Interviewer: One glutamate stands out in this site, with several antibody side chains gathered around it. It belongs to Sm protein F from Vairimorpha.

The target sequence is: MNTVQTENPKQFLNRLINKKIRIFLKWGQYYEGVLIEFDKYFNFVLSECKEYDNEFINEMGSIFIRCNNVKTVQEILDL

The starting antibody Fv is: VH: EVQLQQSGAELVKAGASVKLSCPASGLTDNALPWHWVKQRPEQGLEWIGRILPVLDIAKFDPKFQGKATITADTSSNTAYLQLSSLTSEDTAVYYCARDYGTYIAYWGQGTTLTVSS VL: DIQMTQSSSSFSVSLGDRVTITCKATEDTHNFLAWYQQKPGSAPRLLISGGSKLATGVPSRFSGSGSGKDYTLSITSLQTEDVATYYCQQSYKLPVTFGGGTKLEIK

A model of the two together, with the target as the first chain:
Amino acid sequence: MNTVQTENPKQFLNRLINKKIRIFLKWGQYYEGVLIEFDKYFNFVLSECKEYDNEFINEMGSIFIRCNNVKTVQEILDL
Amino acid sequence: EVQLQQSGAELVKAGASVKLSCPASGLTDNALPWHWVKQRPEQGLEWIGRILPVLDIAKFDPKFQGKATITADTSSNTAYLQLSSLTSEDTAVYYCARDYGTYIAYWGQGTTLTVSS
Amino acid sequence: DIQMTQSSSSFSVSLGDRVTITCKATEDTHNFLAWYQQKPGSAPRLLISGGSKLATGVPSRFSGSGSGKDYTLSITSLQTEDVATYYCQQSYKLPVTFGGGTKLEIK
């Protein structure tokens, strides 16, 4: 039996609502925060954010991230 | 300091519509949701829905689908709740509220709506 | 929908008491759980976020504990100003839901 479990980007992001994620920007900086919502263009709102550029930079409250700036999105598994 | 100054009490005839407003004062941030919460006399709190103004995404408790519309104006830092086809069941205090982090932290003083027959 | 149940609608309490209010969810809320205090004629006030984090300006006699589906709010050494109705609230899944409330009354 071939079992292929694939997620399109929308399904992937929907299951990440209210989970900690990491968003890498195209220039290498990244944010870690709780995914609050995304729109059909894949713009994002995160909350309880931390900013990184090689190392921790700053704690930020909420941020809006434009789709144009996003390279990759990852789930953070805090175990 | 964030302050939510809701519009004043309303007395409205059954069958009509009403639009409540919630201007906020304070610096920044339109990324996090505004919420609207209903409380009938001597009853508990009922979440109506929320809007994320920057994304312009509103989501509602199914009980309020078709009854409630939530909008926001980022230029005036104001959220709105519109209720249609009013009945006596809509008589309540309506709170607007805002998130901080991942939870509702800031509440307006409430707007009393009375629906008359 | 995640339903929130507070097992008692009211408690008769005395000043100085230790009071524990429980809240049970039908699904794991992943600590997206808050507690609110509401006095008559006033808006709710945030007491606890994340299941256990005390909000700014809230007296240390308030504490929250629990995880998963089961959460508690504790008040040690009850004061007169603590007479109010207390609500738990989950925001892990939409719709956001509140417990039915627990009213503290002076005996």

Designer: Every structure and outcome here comes from comparing predicted complexes, with nothing measured. That glutamate is Glu37. Antibody residues carry VH or VL, numbered sequentially along each chain, and the rest are the target's. Each round mutates the template, the best design so far.

Interviewer: VH Val54, in CDR-H2, rests against Phe64. Does VH V54I help or hurt?

Designer: Neither, in the prediction, so the template stays. Isoleucine also meets Phe64, and its extra carbon apparently adds little.

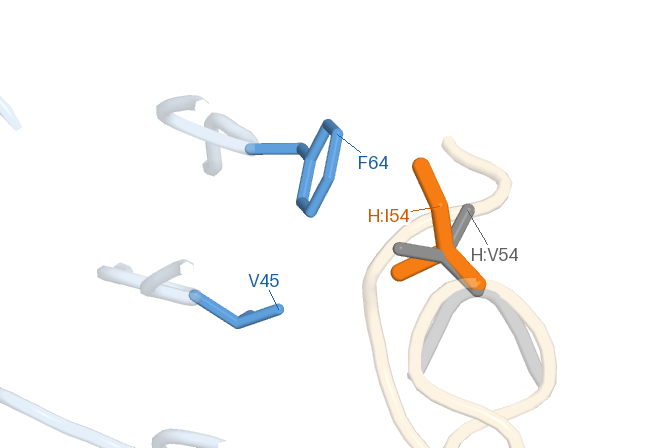
VH V54I near Val45 and Phe64, with the old side chain gray, the new one orange and target residues blue. Dashes in these pictures mark polar contacts in a single prediction; a bond that most other predictions lack is treated as absent in the text.

Interviewer: The backbone of VL Ser91, in CDR-L3, hydrogen-bonds to Asn18. Say we introduce VL S91F. Gain, loss, or no real change?

Designer: A large predicted loss, with no reliable binding arrangement. The ring may disturb the loop in this template, though the contacts don't explain it.

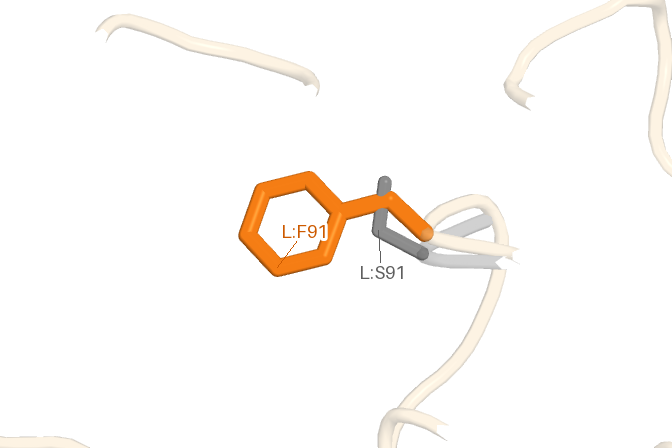
VL S91F overlaid on the template's pose, with no target residue close enough to draw.

Interviewer: VH Arg50 only grazes Ile36 and Glu37. What's the verdict on VH R50G?

Designer: Very unfavourable: predicted binding is far weaker and the placement uncertain. Even a lightly touching arginine may supply useful positive charge near Glu37.

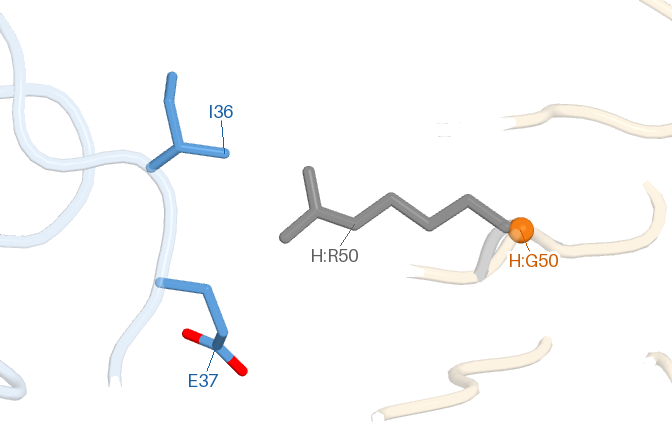
VH R50G overlaid on the template's pose, near Ile36 and Glu37.

Interviewer: In CDR-H1, VH Leu32 leans on Ser62 and VH Pro33 brushes Ile36. Would VH L32N/P33L make the binder better?

Designer: Probably, yes. It is predicted to improve and becomes the template. VH Asn32 hydrogen-bonds to Ser62, and VH Leu33 settles against Ile36. Pairing polar with polar and nonpolar with nonpolar plausibly helps, though the two effects can't be separated.

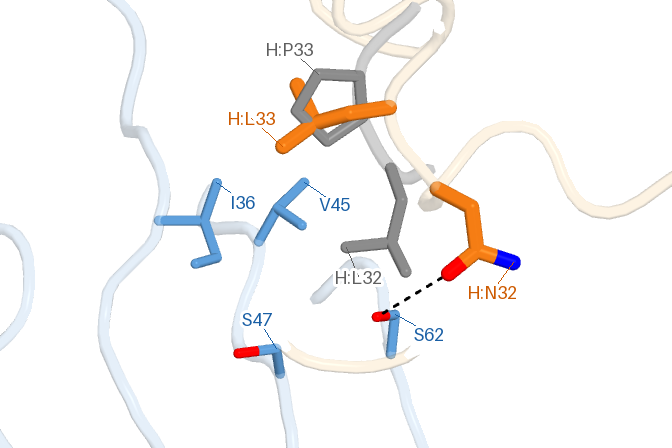
VH L32N/P33L with Ile36, Val45, Ser47 and Ser62.

Interviewer: VH Asn32 has that bond to Ser62, and VH Leu52 contacts Glu37 and Val45. Does VH N32T/L52W gain or lose affinity?

Designer: It loses much predicted affinity, and no dependable complex emerges. Threonine may be too short for the bond, or tryptophan too bulky.

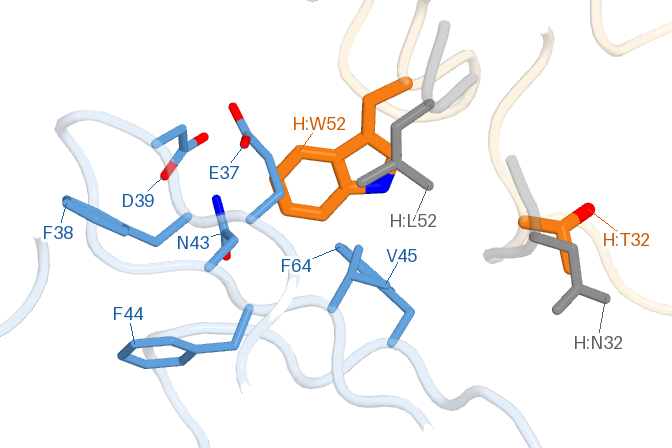
VH N32T/L52W near Glu37, Asn43, Val45 and Phe64.

Interviewer: VH Asp29 skims Ser62, VH Leu33 meets Ile36, and VH Gly101 skims Ser47 and Glu48. VH Leu55 spans Glu37, Phe38, Asp39, Val45 and Phe64. How does VH D29H/L33M/L55I/G101E compare with the template?

Designer: Predicted affinity falls sharply. VH His29 finds no lasting partner, VH Met33 hardly reaches Ile36, and VH Ile55 misses Phe38. VH Glu101 bonds to the Glu48 backbone, but VH Thr102 loses its hydrogen bonds to Glu48 and its contact with Val34. Those losses may outweigh the new bond.

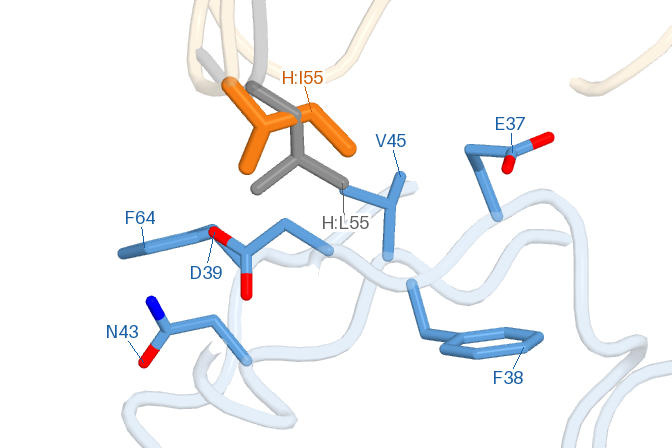
VH L55I with Glu37, Phe38, Asp39, Val45 and Phe64.

Interviewer: VH Asp29 and VH Gly101 still touch only lightly, VH Tyr100 has no stable contact, and VL Tyr92's backbone bonds to Asn18. Does VH D29E/Y100R/G101A with VL Y92E help or hurt?

Designer: It hurts badly in the model. Yet VL Glu92 keeps the bond and adds a salt bridge to Lys19, while VH Ala101 meets Glu48. VH Glu29 and VH Arg100 gain nothing. These contacts don't account for the drop.

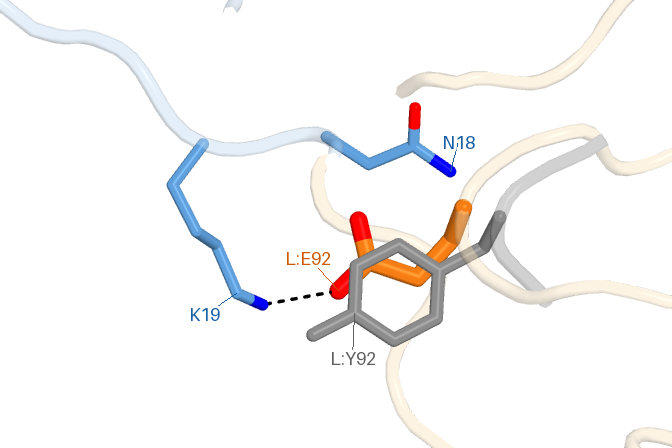
VL Y92E with Asn18 and Lys19.

Interviewer: Back to VH Asn32, on Ser62, and VH Leu52, on Glu37 and Val45. Say we make VH N32Y/L52M. Gain or loss?

Designer: A predicted loss. VH Met52 keeps those contacts and adds Ile36, but VH Tyr32 has no steady partner, and VH Thr102 loses its backbone bond to Glu48. The missing hydrogen bonds are a plausible cause.

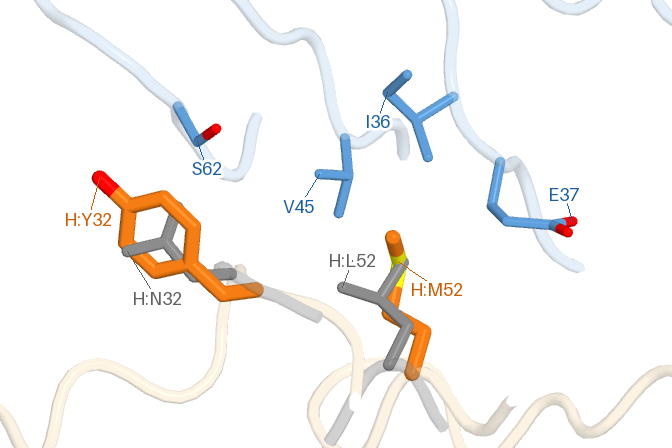
VH N32Y/L52M with Ile36, Glu37, Val45 and Ser62.

Interviewer: VH Leu33 covers Ile36, VH Leu52 meets Glu37 and Val45, VH Lys59 forms a salt bridge with Glu37, and VH Thr102 touches Val34 and bonds to Glu48. Your verdict on VH L33S/L52M/K59W/T102A?

Designer: Unfavourable, with far weaker predicted binding and no trustworthy pose. Removing a charge, a hydroxyl and nonpolar surface together is probably too much.

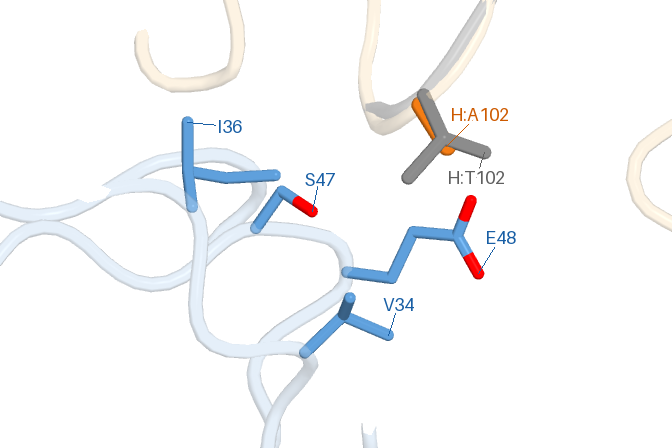
VH T102A overlaid on the template's pose, near Val34, Ile36, Ser47 and Glu48.

Interviewer: VH Asn32 bonds to Ser62, and in this template VH Arg50 forms a salt bridge with Glu37. Would VH N32T/R50H improve things?

Designer: Probably not; it looks far worse, and the model can't place it reliably. Histidine is shorter and mostly neutral, so it likely forfeits the bridge. VH N32T, shared with an earlier large loss, is also suspect.

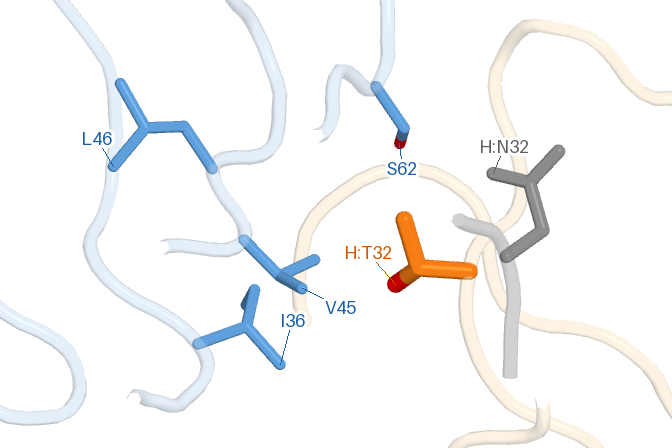
VH N32T near Ile36, Val45, Leu46 and Ser62.

Interviewer: VH Ile57 lies against Glu37. Tell me whether VH I57K gains or loses affinity.

Designer: It loses predicted affinity, despite a salt bridge to Glu37 and a hydrogen bond to the Phe38 backbone. With VH Arg50 and VH Lys59 already there, another positive charge may not repay the cost of shedding its water.

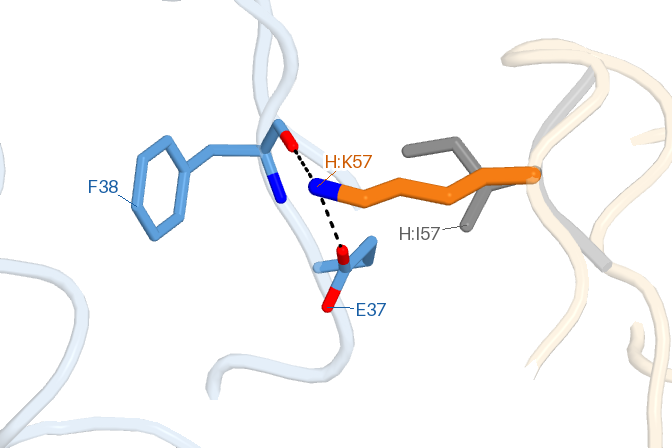
VH I57K with Glu37 and Phe38.

Interviewer: VH Gly101 grazes Ser47 and Glu48, and VL Tyr92 bonds to Asn18 through its backbone. Is VH G101D with VL Y92F a gain or a loss against the template?

Designer: Neither, by prediction, so the template stands. VH Asp101 bonds to Ser62 and the Glu48 backbone, and VL Phe92 keeps the Asn18 bond. VH Thr102 gains a bond to Ser47 but gives up Val34 and its backbone bond to Glu48. The changes seem to cancel.

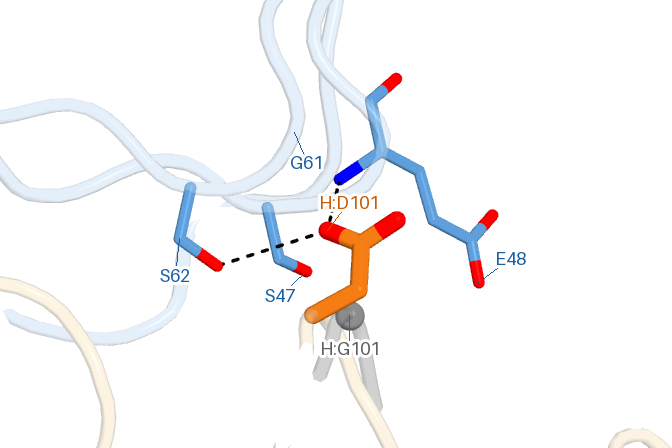
VH G101D with Ser47, Glu48, Gly61 and Ser62.

Interviewer: VH Leu33 sits on Ile36, and VH Leu55 spans the patch from Glu37 to Phe64. Does VH L33I/L55I help or hurt?

Designer: It hurts predicted binding. VH Ile55 keeps the same partners, but VH Ile33 meets Val45 instead of Ile36, and VH Asn32 loses its Ser62 bond. Branching nearer the backbone may shift CDR-H1.

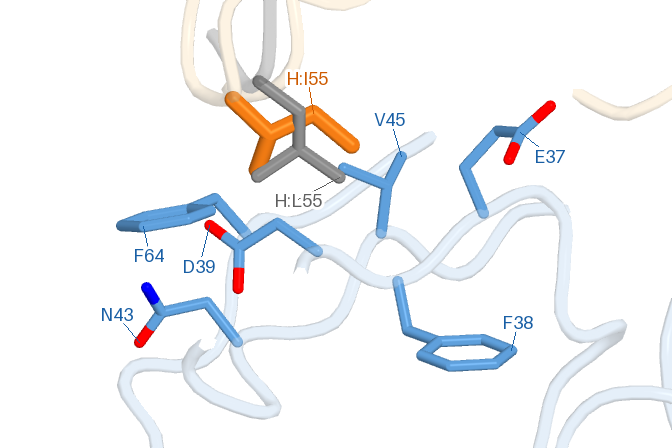
VH L55I with Glu37, Phe38, Asp39, Val45 and Phe64.

Interviewer: VH Ala31 contacts Ser62 and Ile63, and VH Val54 contacts Phe64. VH Gly101 brushes Ser47 and Glu48, and VL Ser91 now just brushes Asn18. Say we combine VH A31V/V54I/G101N with VL S91F. Gain, loss, or no change?

Designer: A predicted gain, and all four enter the template. VH Val31 holds Ser62, VH Ile54 holds Phe64, and VH Asn101 skims Glu48 and Gly61. Asn18 now bonds to VH Arg50 and the VL Phe91 backbone, while VL Tyr92's backbone bond moves to Lys19. VH Thr102 trades its Glu48 backbone bond for one to Ser47. No single mutation earns the credit, but VL S91F, so costly earlier, evidently depends on context.

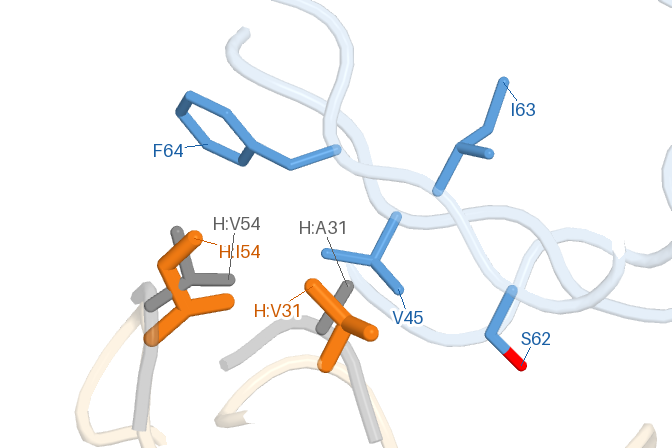
VH A31V/V54I with Val45, Ser62, Ile63 and Phe64.

Interviewer: VL Lys93 has no lasting contact with the target. What's the verdict on VL K93G?

Designer: Favourable: predicted binding improves, and it joins the template. Glycine lightly touches Asn18 and Lys19, and VL Leu94 reaches Ile17, although VL Phe91 loses its Asn18 bond. Glycine may let the loop settle, and it removes a positive charge near Lys19.

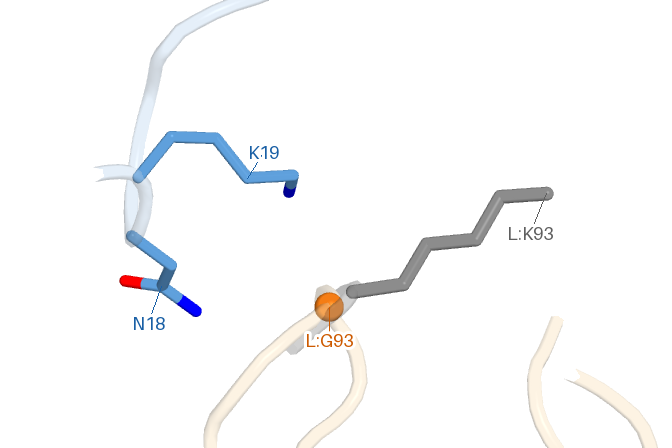
VL K93G with Asn18 and Lys19.

Interviewer: Which design comes out best overall?

Designer: That one, carrying VH A31V/L32N/P33L/V54I/G101N and VL S91F/K93G. It is predicted to bind far better than the start, with a confidently modelled interface.

Its sequence is: VH: EVQLQQSGAELVKAGASVKLSCPASGLTDNVNLWHWVKQRPEQGLEWIGRILPILDIAKFDPKFQGKATITADTSSNTAYLQLSSLTSEDTAVYYCARDYNTYIAYWGQGTTLTVSS VL: DIQMTQSSSSFSVSLGDRVTITCKATEDTHNFLAWYQQKPGSAPRLLISGGSKLATGVPSRFSGSGSGKDYTLSITSLQTEDVATYYCQQFYGLPVTFGGGTKLEIK

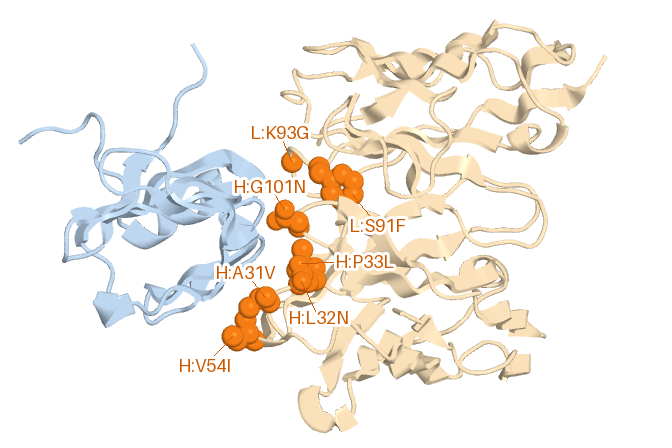
The final complex, target pale blue and binder pale orange, with side chains that differ from the start as orange spheres.

Interviewer: So what does this target want?

Designer: The predictions favor positive charges at VH Arg50 and VH Lys59 for Glu37, surrounded by aliphatic side chains: VH Leu33 on Ile36, VH Leu52 and VH Leu55 on Val45, VH Ile57 beside Glu37 and Asp39, and valine or isoleucine at VH 54 on Phe64.

The polar edge suits small hydrogen-bonding residues, with VH Asn32 for Ser62 and VH Thr102 for Ser47 and Glu48. Glycine is favored at VL 93, where VL Tyr92 and VL Leu94 meet Lys19 and Ile17 on either side.

The predictions argue against removing VH Arg50 or adding lysine at VH 57. Replacing VH Asn32 or the leucines at VH 33, 52 and 55 also looks risky, though those changes only appear in combinations. An extra salt bridge alone is no reason to expect tighter binding.